Engineer: The target is a DUF3077 domain-containing protein from Pseudomonas, possibly just one domain of it.

Target sequence: MSLPKPCQQLSRDLREAAALLKWASIDLLRIAETLLTQGDETGANEIMTMALNYHDMEVKLLSYSDEVGDGKISRAEKQ

Starting nanobody, numbered sequentially along the chain: QVQLVESGGGLVQAGGSLRLSCTASGYIFSRALMAWYRQAPGKERELVAAILPTGSAVYADSVKGRFTISRDNTKNTVSLQMDSLKPEDTAVYYCNALAIARGTGRSVQFWGQGTQVTVSS

Modelled complex:
């Protein structure tokens, strides 16, 4: 059983946004490591906190994408 | 209440290895940034390594290539494998969990009581 096209697009959009957050969190960890090497532990901790926030949002968006796939979230159509 | 319990510290000869382990209670572990810090006598506490829930990790420059942080979210355990140990690695090692308070975006930290690592030459 396939999803309606608007729901397929919503699921894809959610996964794409989650992927952007995933890669951003990885890049933020790289920045944090550079700051540690420079002796800026406070800055590194701030960046690691940001990376964790991005990870939390990634997980949430993937959960919503799964709910779209399960039919628990759908896109309303105006008619 | 989050509790962090460290184990695995001890006395080891230079060049040797130790594996630290930290077990956390509660749901917060699977969503937390886990870290190891250390504090040597007369020095400030410093970050050694940290690991995201996904397994992506960062290391202090002084331990890169020698230490490996890992986590097992099913056992609520974070570990630090310490190889090629040097006398300057002698310190109390602390497990740390950094979590985001639900609905606020603010971070909160939890600390273990620490475990002593002593590296003799």
């Amino acid at each position: 059983m396939s999803l309606p096209k608007p729901c397929q697009q919503l699921s894809r959009d959610l996964r794409e946004a989650a992927a952007l957050l995933k890669w951003a969190s990885i890049d933020l960890l790289r920045i944090a490591e550079t700051l540690l090497t420079q002796g800026d532990e406070t800055g590194a901790n701030e960046i690691m906190t940001m990376a964790l926030n991005y990870h939390d949002m990634e997980v949430k968006l993937l959960s919503y994408s799964d709910e779209v796939g399960d039919g628990k979230i759908s896109r309303a159509e105006k008619q | 209440q989050v509790q962090l319990v460290e184990s695995g510290g001890g006395l080891v000869q230079a060049g040797g290895s130790l594996r630290l382990s930290c077990t956390a209670s509660g749901y917060i572990f699977s969503r937390a940034l886990m870290a190891w810090y250390r504090q040597a006598p007369g020095k400030e506490r410093e970050l050694v390594a940290a690991i995201l829930p996904t397994g992506s990790a960062v290391y202090a420059d002084s331990v890169k290539g020698r230490f490996t942080i890992s986590r097992d979210n099913t056992k609520n355990t974070v570990s630090l494998q310490m190889d090629s140990l040097k006398p300057e690695d002698t310190a109390v090692y602390y497990c740390n969990a950094l979590a985001i308070a639900r609905g606020t975006g603010r971070s909160v930290q939890f600390w273990g009581q620490g475990t002593q690592v002593t590296v003799s030459s």

Analyst: All the structures and binding effects here come from computation rather than measurement.

Engineer: In the binder's CDR2, S56 only grazes target I26 and L29. What does S56E do?

Analyst: It is predicted to bind more tightly and becomes the template, the design to beat. E56 rests against I26, probably because its longer stem reaches that hydrophobic side chain.

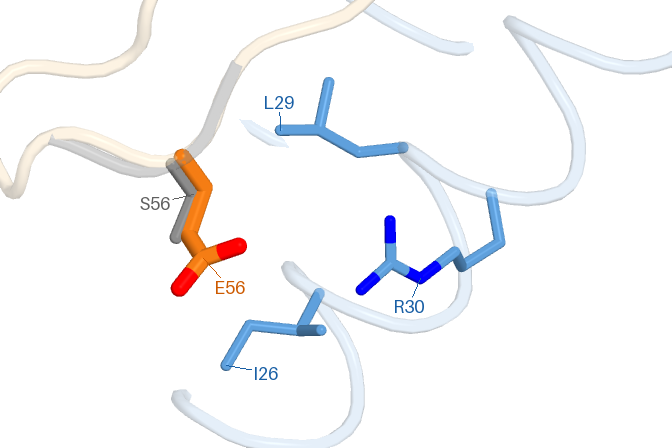
S56E near target I26, L29 and R30, with the old side chain gray, the new one orange and target residues blue. Here and below, any dashes link polar atoms that lie close in one sampled model; some don't hold up in repeat predictions, and the text doesn't count them.

Engineer: Binder V58, also in CDR2, lies against target L29 and E33. How does V58A fare?

Analyst: Predicted binding is about the same, so the template stands. Alanine still touches both residues, which may explain the tolerance.

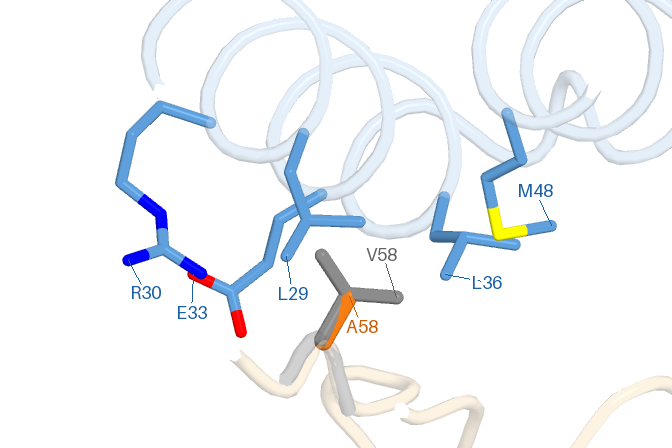
V58A with target L29, E33 and their neighbors.

Engineer: What about S107R in CDR3, where the binder's serine brushes target T49?

Analyst: The modelled interface is no better or worse, and we keep serine. Arginine leans on T49 but finds no salt bridge.

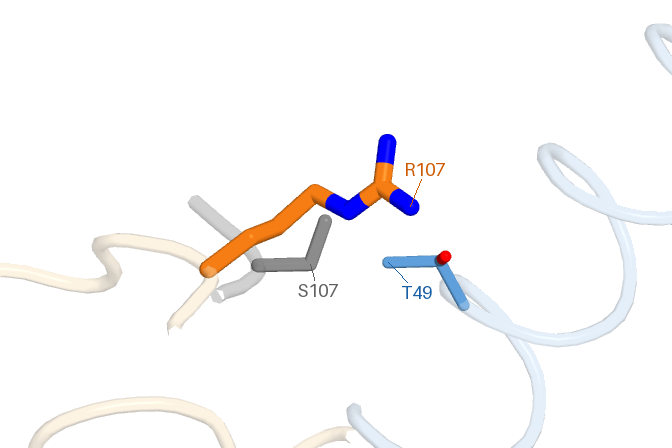
S107R beside target T49.

Engineer: Binder I100 in CDR3 contacts target L52 and N53. And I100F?

Analyst: Predicted binding holds steady, so I100 stays. The ring keeps both contacts and adds T49, but the extra bulk apparently offers no net advantage.

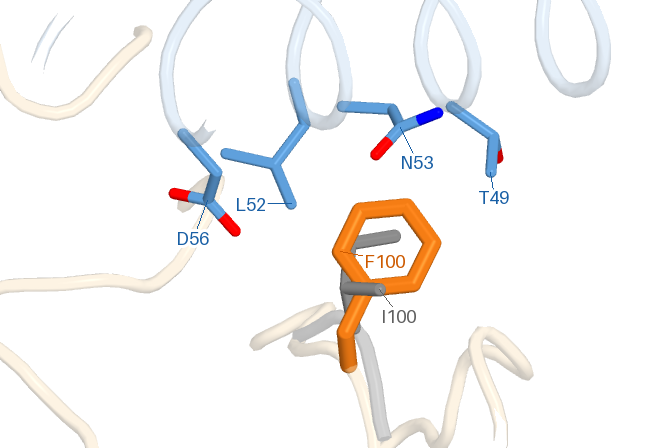
I100F with target T49, L52, N53 and D56.

Engineer: In CDR1, binder L33 sits against target M48 and L52. What happens with L33H?

Analyst: The modelled interface deteriorates sharply, and the substitution is dropped. The binder can no longer be placed reliably, so there are no new contacts to interpret. A polar ring probably suits this hydrophobic patch poorly.

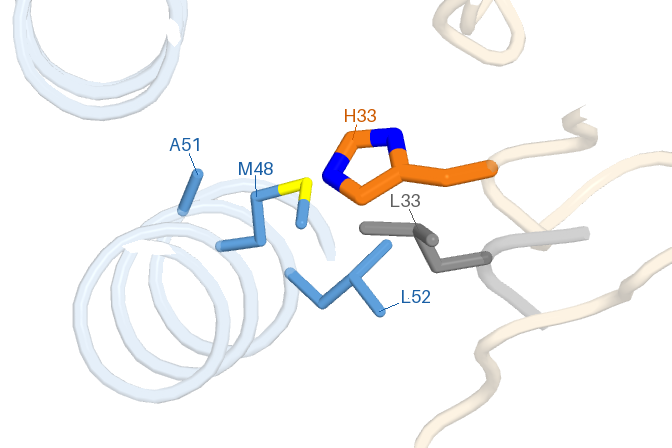
L33H with target M48, A51 and L52.

Engineer: And L33V, at that same spot against target M48 and L52?

Analyst: It is predicted to bind more weakly, so leucine remains. Valine keeps target L52 but loses M48, which binder A50 now touches. Hydrophobicity seems insufficient without leucine's reach.

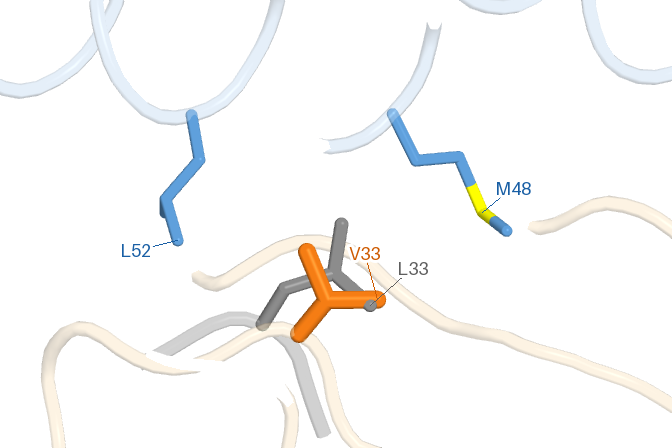
L33V with target M48 and L52.

Engineer: Binder P53 in CDR2 nestles against target L52 and H55. What comes of P53S?

Analyst: The modelled interface deteriorates, and we retain proline. Serine hydrogen-bonds to H55, but that likely cannot replace the ring's packing or its restraint on the loop.

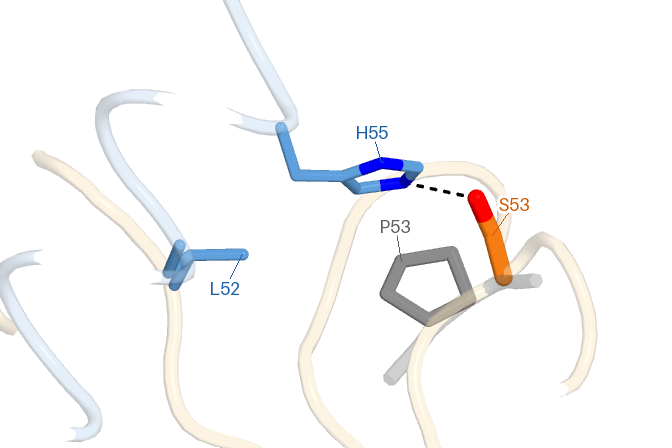
P53S with target L52 and H55.

Engineer: Binder L98 in CDR3 lightly touches target N45, T49 and L52. How about L98Y?

Analyst: This mutant is predicted to bind more weakly and is set aside. Tyrosine hydrogen-bonds to N45 and presses on N45 and M48, while binder E56 gains a salt bridge to target K22. However, binder L33 loses M48, suggesting that the ring crowds out a valuable contact.

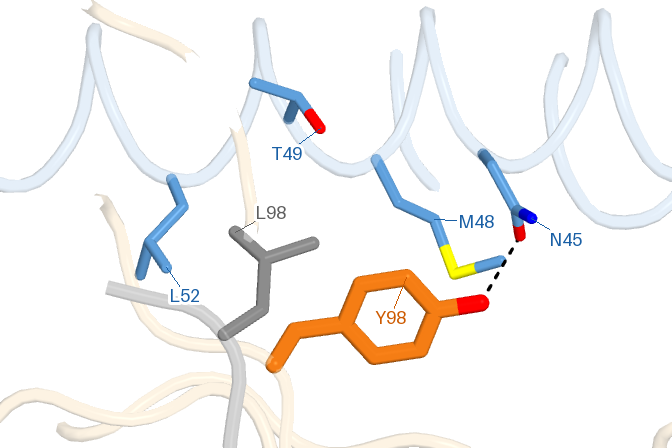
L98Y with target N45, M48, T49 and L52.

Engineer: Back at binder E56, which rests on target I26, what does E56Y give?

Analyst: Weaker predicted binding, so glutamate stays. Tyrosine keeps I26 and hydrogen-bonds to target R30, but binder D61 ends up near the like-charged target E33. That repulsion, or losing an acid near R30, could be the cost.

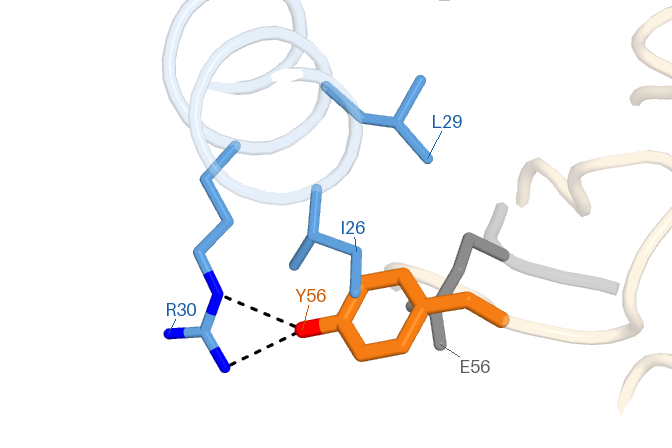
E56Y with target I26, L29 and R30.

Engineer: And E56W, over the same target I26?

Analyst: The modelled interface deteriorates here too, leaving the template unchanged. Tryptophan still touches I26, so the contacts offer little explanation. Both aromatics suggest that a flexible acid is better suited near target K22 and R30.

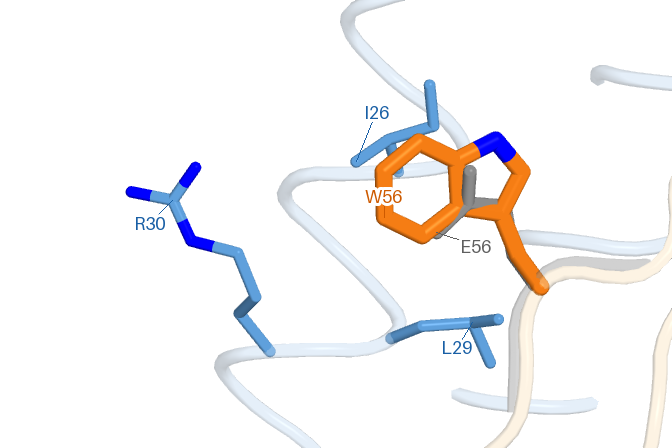
E56W with target I26, L29 and R30.

Engineer: Binder V58 still meets target L29 and E33. What is the effect of V58I?

Analyst: It is predicted to bind more tightly and becomes the template. Isoleucine keeps both contacts and reaches target A32 and M48. Its extra carbon probably fills space that valine and alanine leave empty.

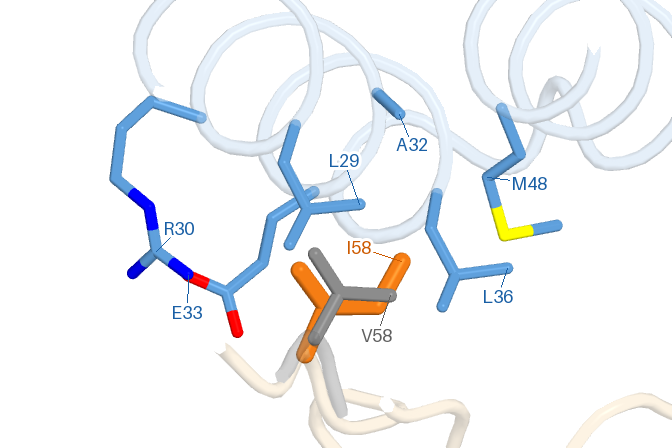
V58I with target L29, A32, E33, M48 and their neighbors.

Engineer: The binder's own L52, in CDR2, touches target L29 and L52. What about L52V?

Analyst: The modelled interface deteriorates, so we keep leucine. Valine contacts only L29, and binder I58 slips off target A32. The shorter side chain seems unable to span both target leucines.

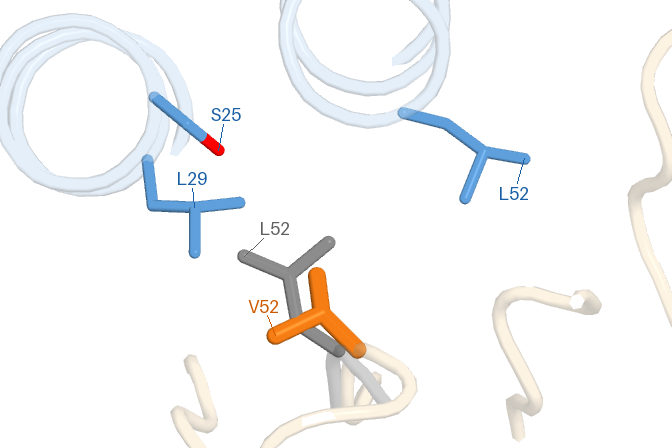
Binder L52V with target S25, L29 and L52.

Engineer: Binder S107 now lies against target T49. How does S107D turn out?

Analyst: It is predicted to bind more weakly and is not kept. Aspartate still touches T49, but binder G105 loses its backbone hydrogen bond to target N53. Since arginine is tolerated, the negative charge may be what unsettles the loop.

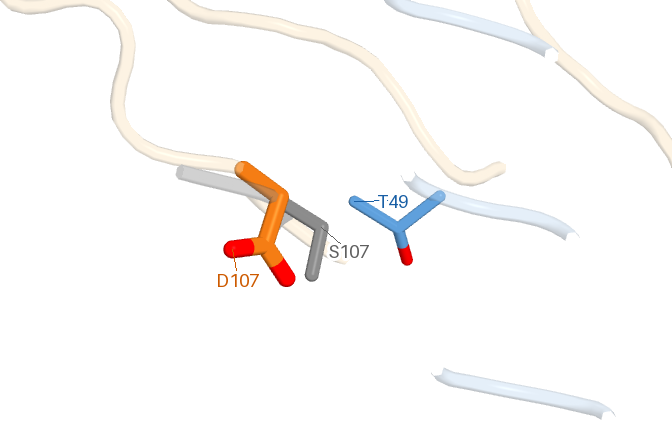
S107D beside target T49.

Engineer: Binder A32 in CDR1 makes only glancing contact with target L52. And A32L?

Analyst: The modelled interface improves, making this the template. Leucine itself still hardly meets the target, though binder L52 gains contact with target A51. The effect may be indirect, through loop positioning, but the contacts don't settle it.

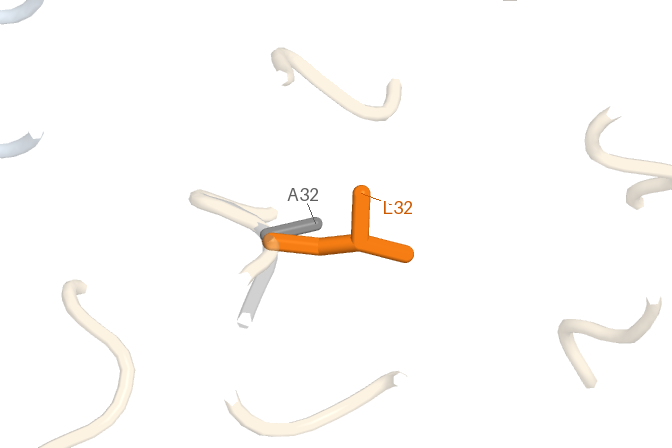
Binder A32L, with no target residue close enough to be drawn.

Engineer: In CDR3, binder L98 touches target L52, and binder G105 hydrogen-bonds through its backbone to target N53. What does L98Q/G105Q do?

Analyst: Predicted binding is essentially unchanged, and neither is adopted. Q98 trades the L52 contact for a hydrogen bond to target T49, while Q105 preserves the backbone bond. The trade may be even, though the pair hides each substitution's effect.

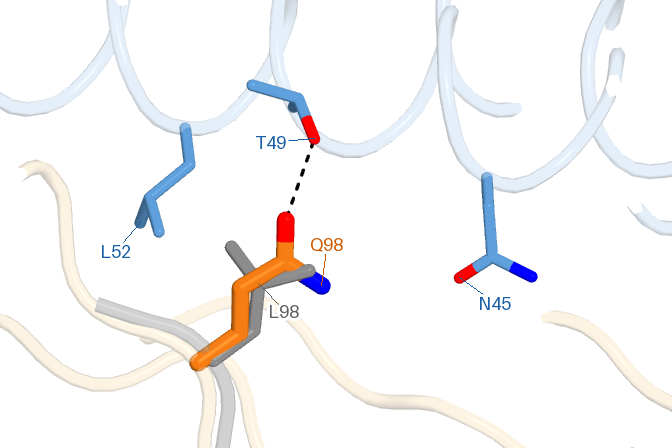
L98Q with target N45, T49 and L52.

Engineer: Binder L33 contacts target M48 and L52, and the backbone of binder A57 in CDR2 hydrogen-bonds to target R30. What about L33R/A57V?

Analyst: The modelled interface deteriorates, and both are discarded. R33 keeps M48 and hydrogen-bonds to target N45 but loses L52. V57 lacks the R30 bond and just skims target E33. Binder L47, L52 and I58 also lose hydrophobic contacts. A charge in that patch is a plausible cause, but either substitution could contribute.

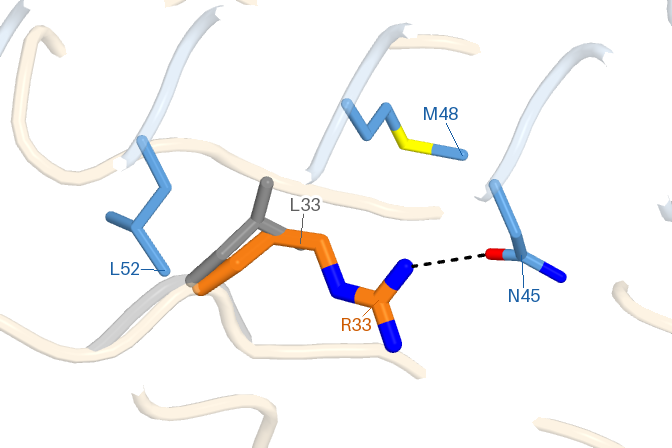
L33R with target N45, M48 and L52.

Engineer: Binder T54 in CDR2 grazes target H55, and binder L98 rests on target L52. How does T54R/L98M do?

Analyst: It is predicted to bind more tightly, and both enter the template. R54 lies along H55 and forms a salt bridge with target E58, while M98 touches target T49 as well as L52. Charge pairing and flexible hydrophobic packing may each help, but their shares can't be separated.

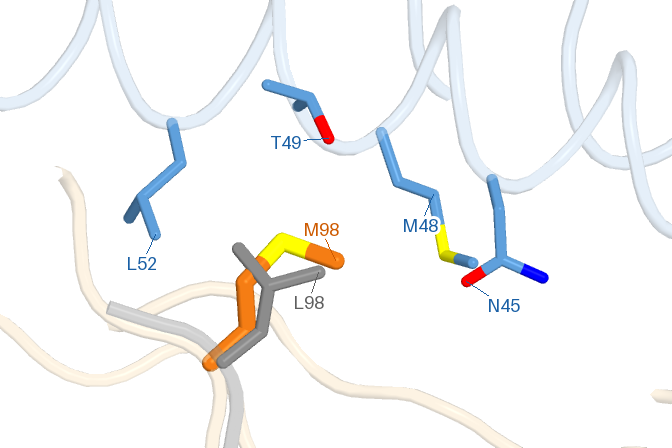
L98M with target N45, M48, T49 and L52.

Engineer: Binder S107 now both touches target T49 and hydrogen-bonds to it. What happens with S107A?

Analyst: The modelled interface is about as good as before, so serine stays. Alanine keeps the contact without the hydrogen bond, suggesting that this bond adds little.

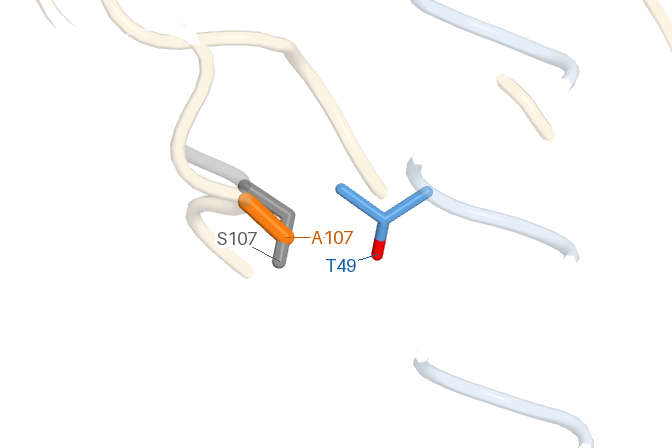
S107A beside target T49.

Engineer: Which design comes out best overall?

Analyst: The template carrying A32L/T54R/S56E/V58I/L98M. It is predicted to bind far more tightly than the starting nanobody, with a confidently modelled interface.

Final sequence: QVQLVESGGGLVQAGGSLRLSCTASGYIFSRLLMAWYRQAPGKERELVAAILPRGEAIYADSVKGRFTISRDNTKNTVSLQMDSLKPEDTAVYYCNAMAIARGTGRSVQFWGQGTQVTVSS

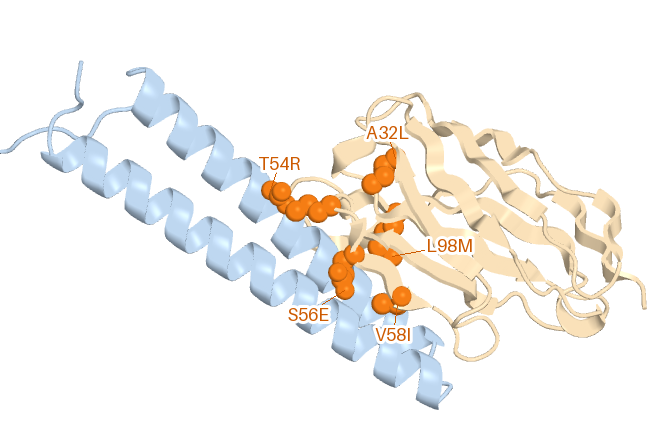
The whole final complex, with the target pale blue, the binder pale orange and side chains that differ from the start as orange spheres.

Engineer: So what does this target want from a binder?

Analyst: The predictions favor close aliphatic packing on a helical surface centered on target L29, M48 and L52. On the binder, that means leucine at 33 and 52, proline at 53 and isoleucine at 58, with framework L47 covering target L36 and M48. Leucine at 32 is also favored, perhaps indirectly.

Around that patch, they favor binder E56 against target I26 and, as a pair, binder R54 beside target E58 with binder M98 over target T49 and L52. The final model also has hydrogen bonds from binder Y37 to target N45 and from the binder's G105 backbone to target N53, plus a salt bridge between binder K64 and target E33, though none is tested alone. Binder 100 accepts isoleucine or phenylalanine, and 107 accepts serine, alanine or arginine.

The predictions argue against shortening binder 33 or 52, or putting polar side chains at 33 or 53. They also disfavor aromatics at 56, tyrosine at 98 and aspartate at 107. In these models, a new hydrogen bond does not make up for disrupting the central hydrophobic packing.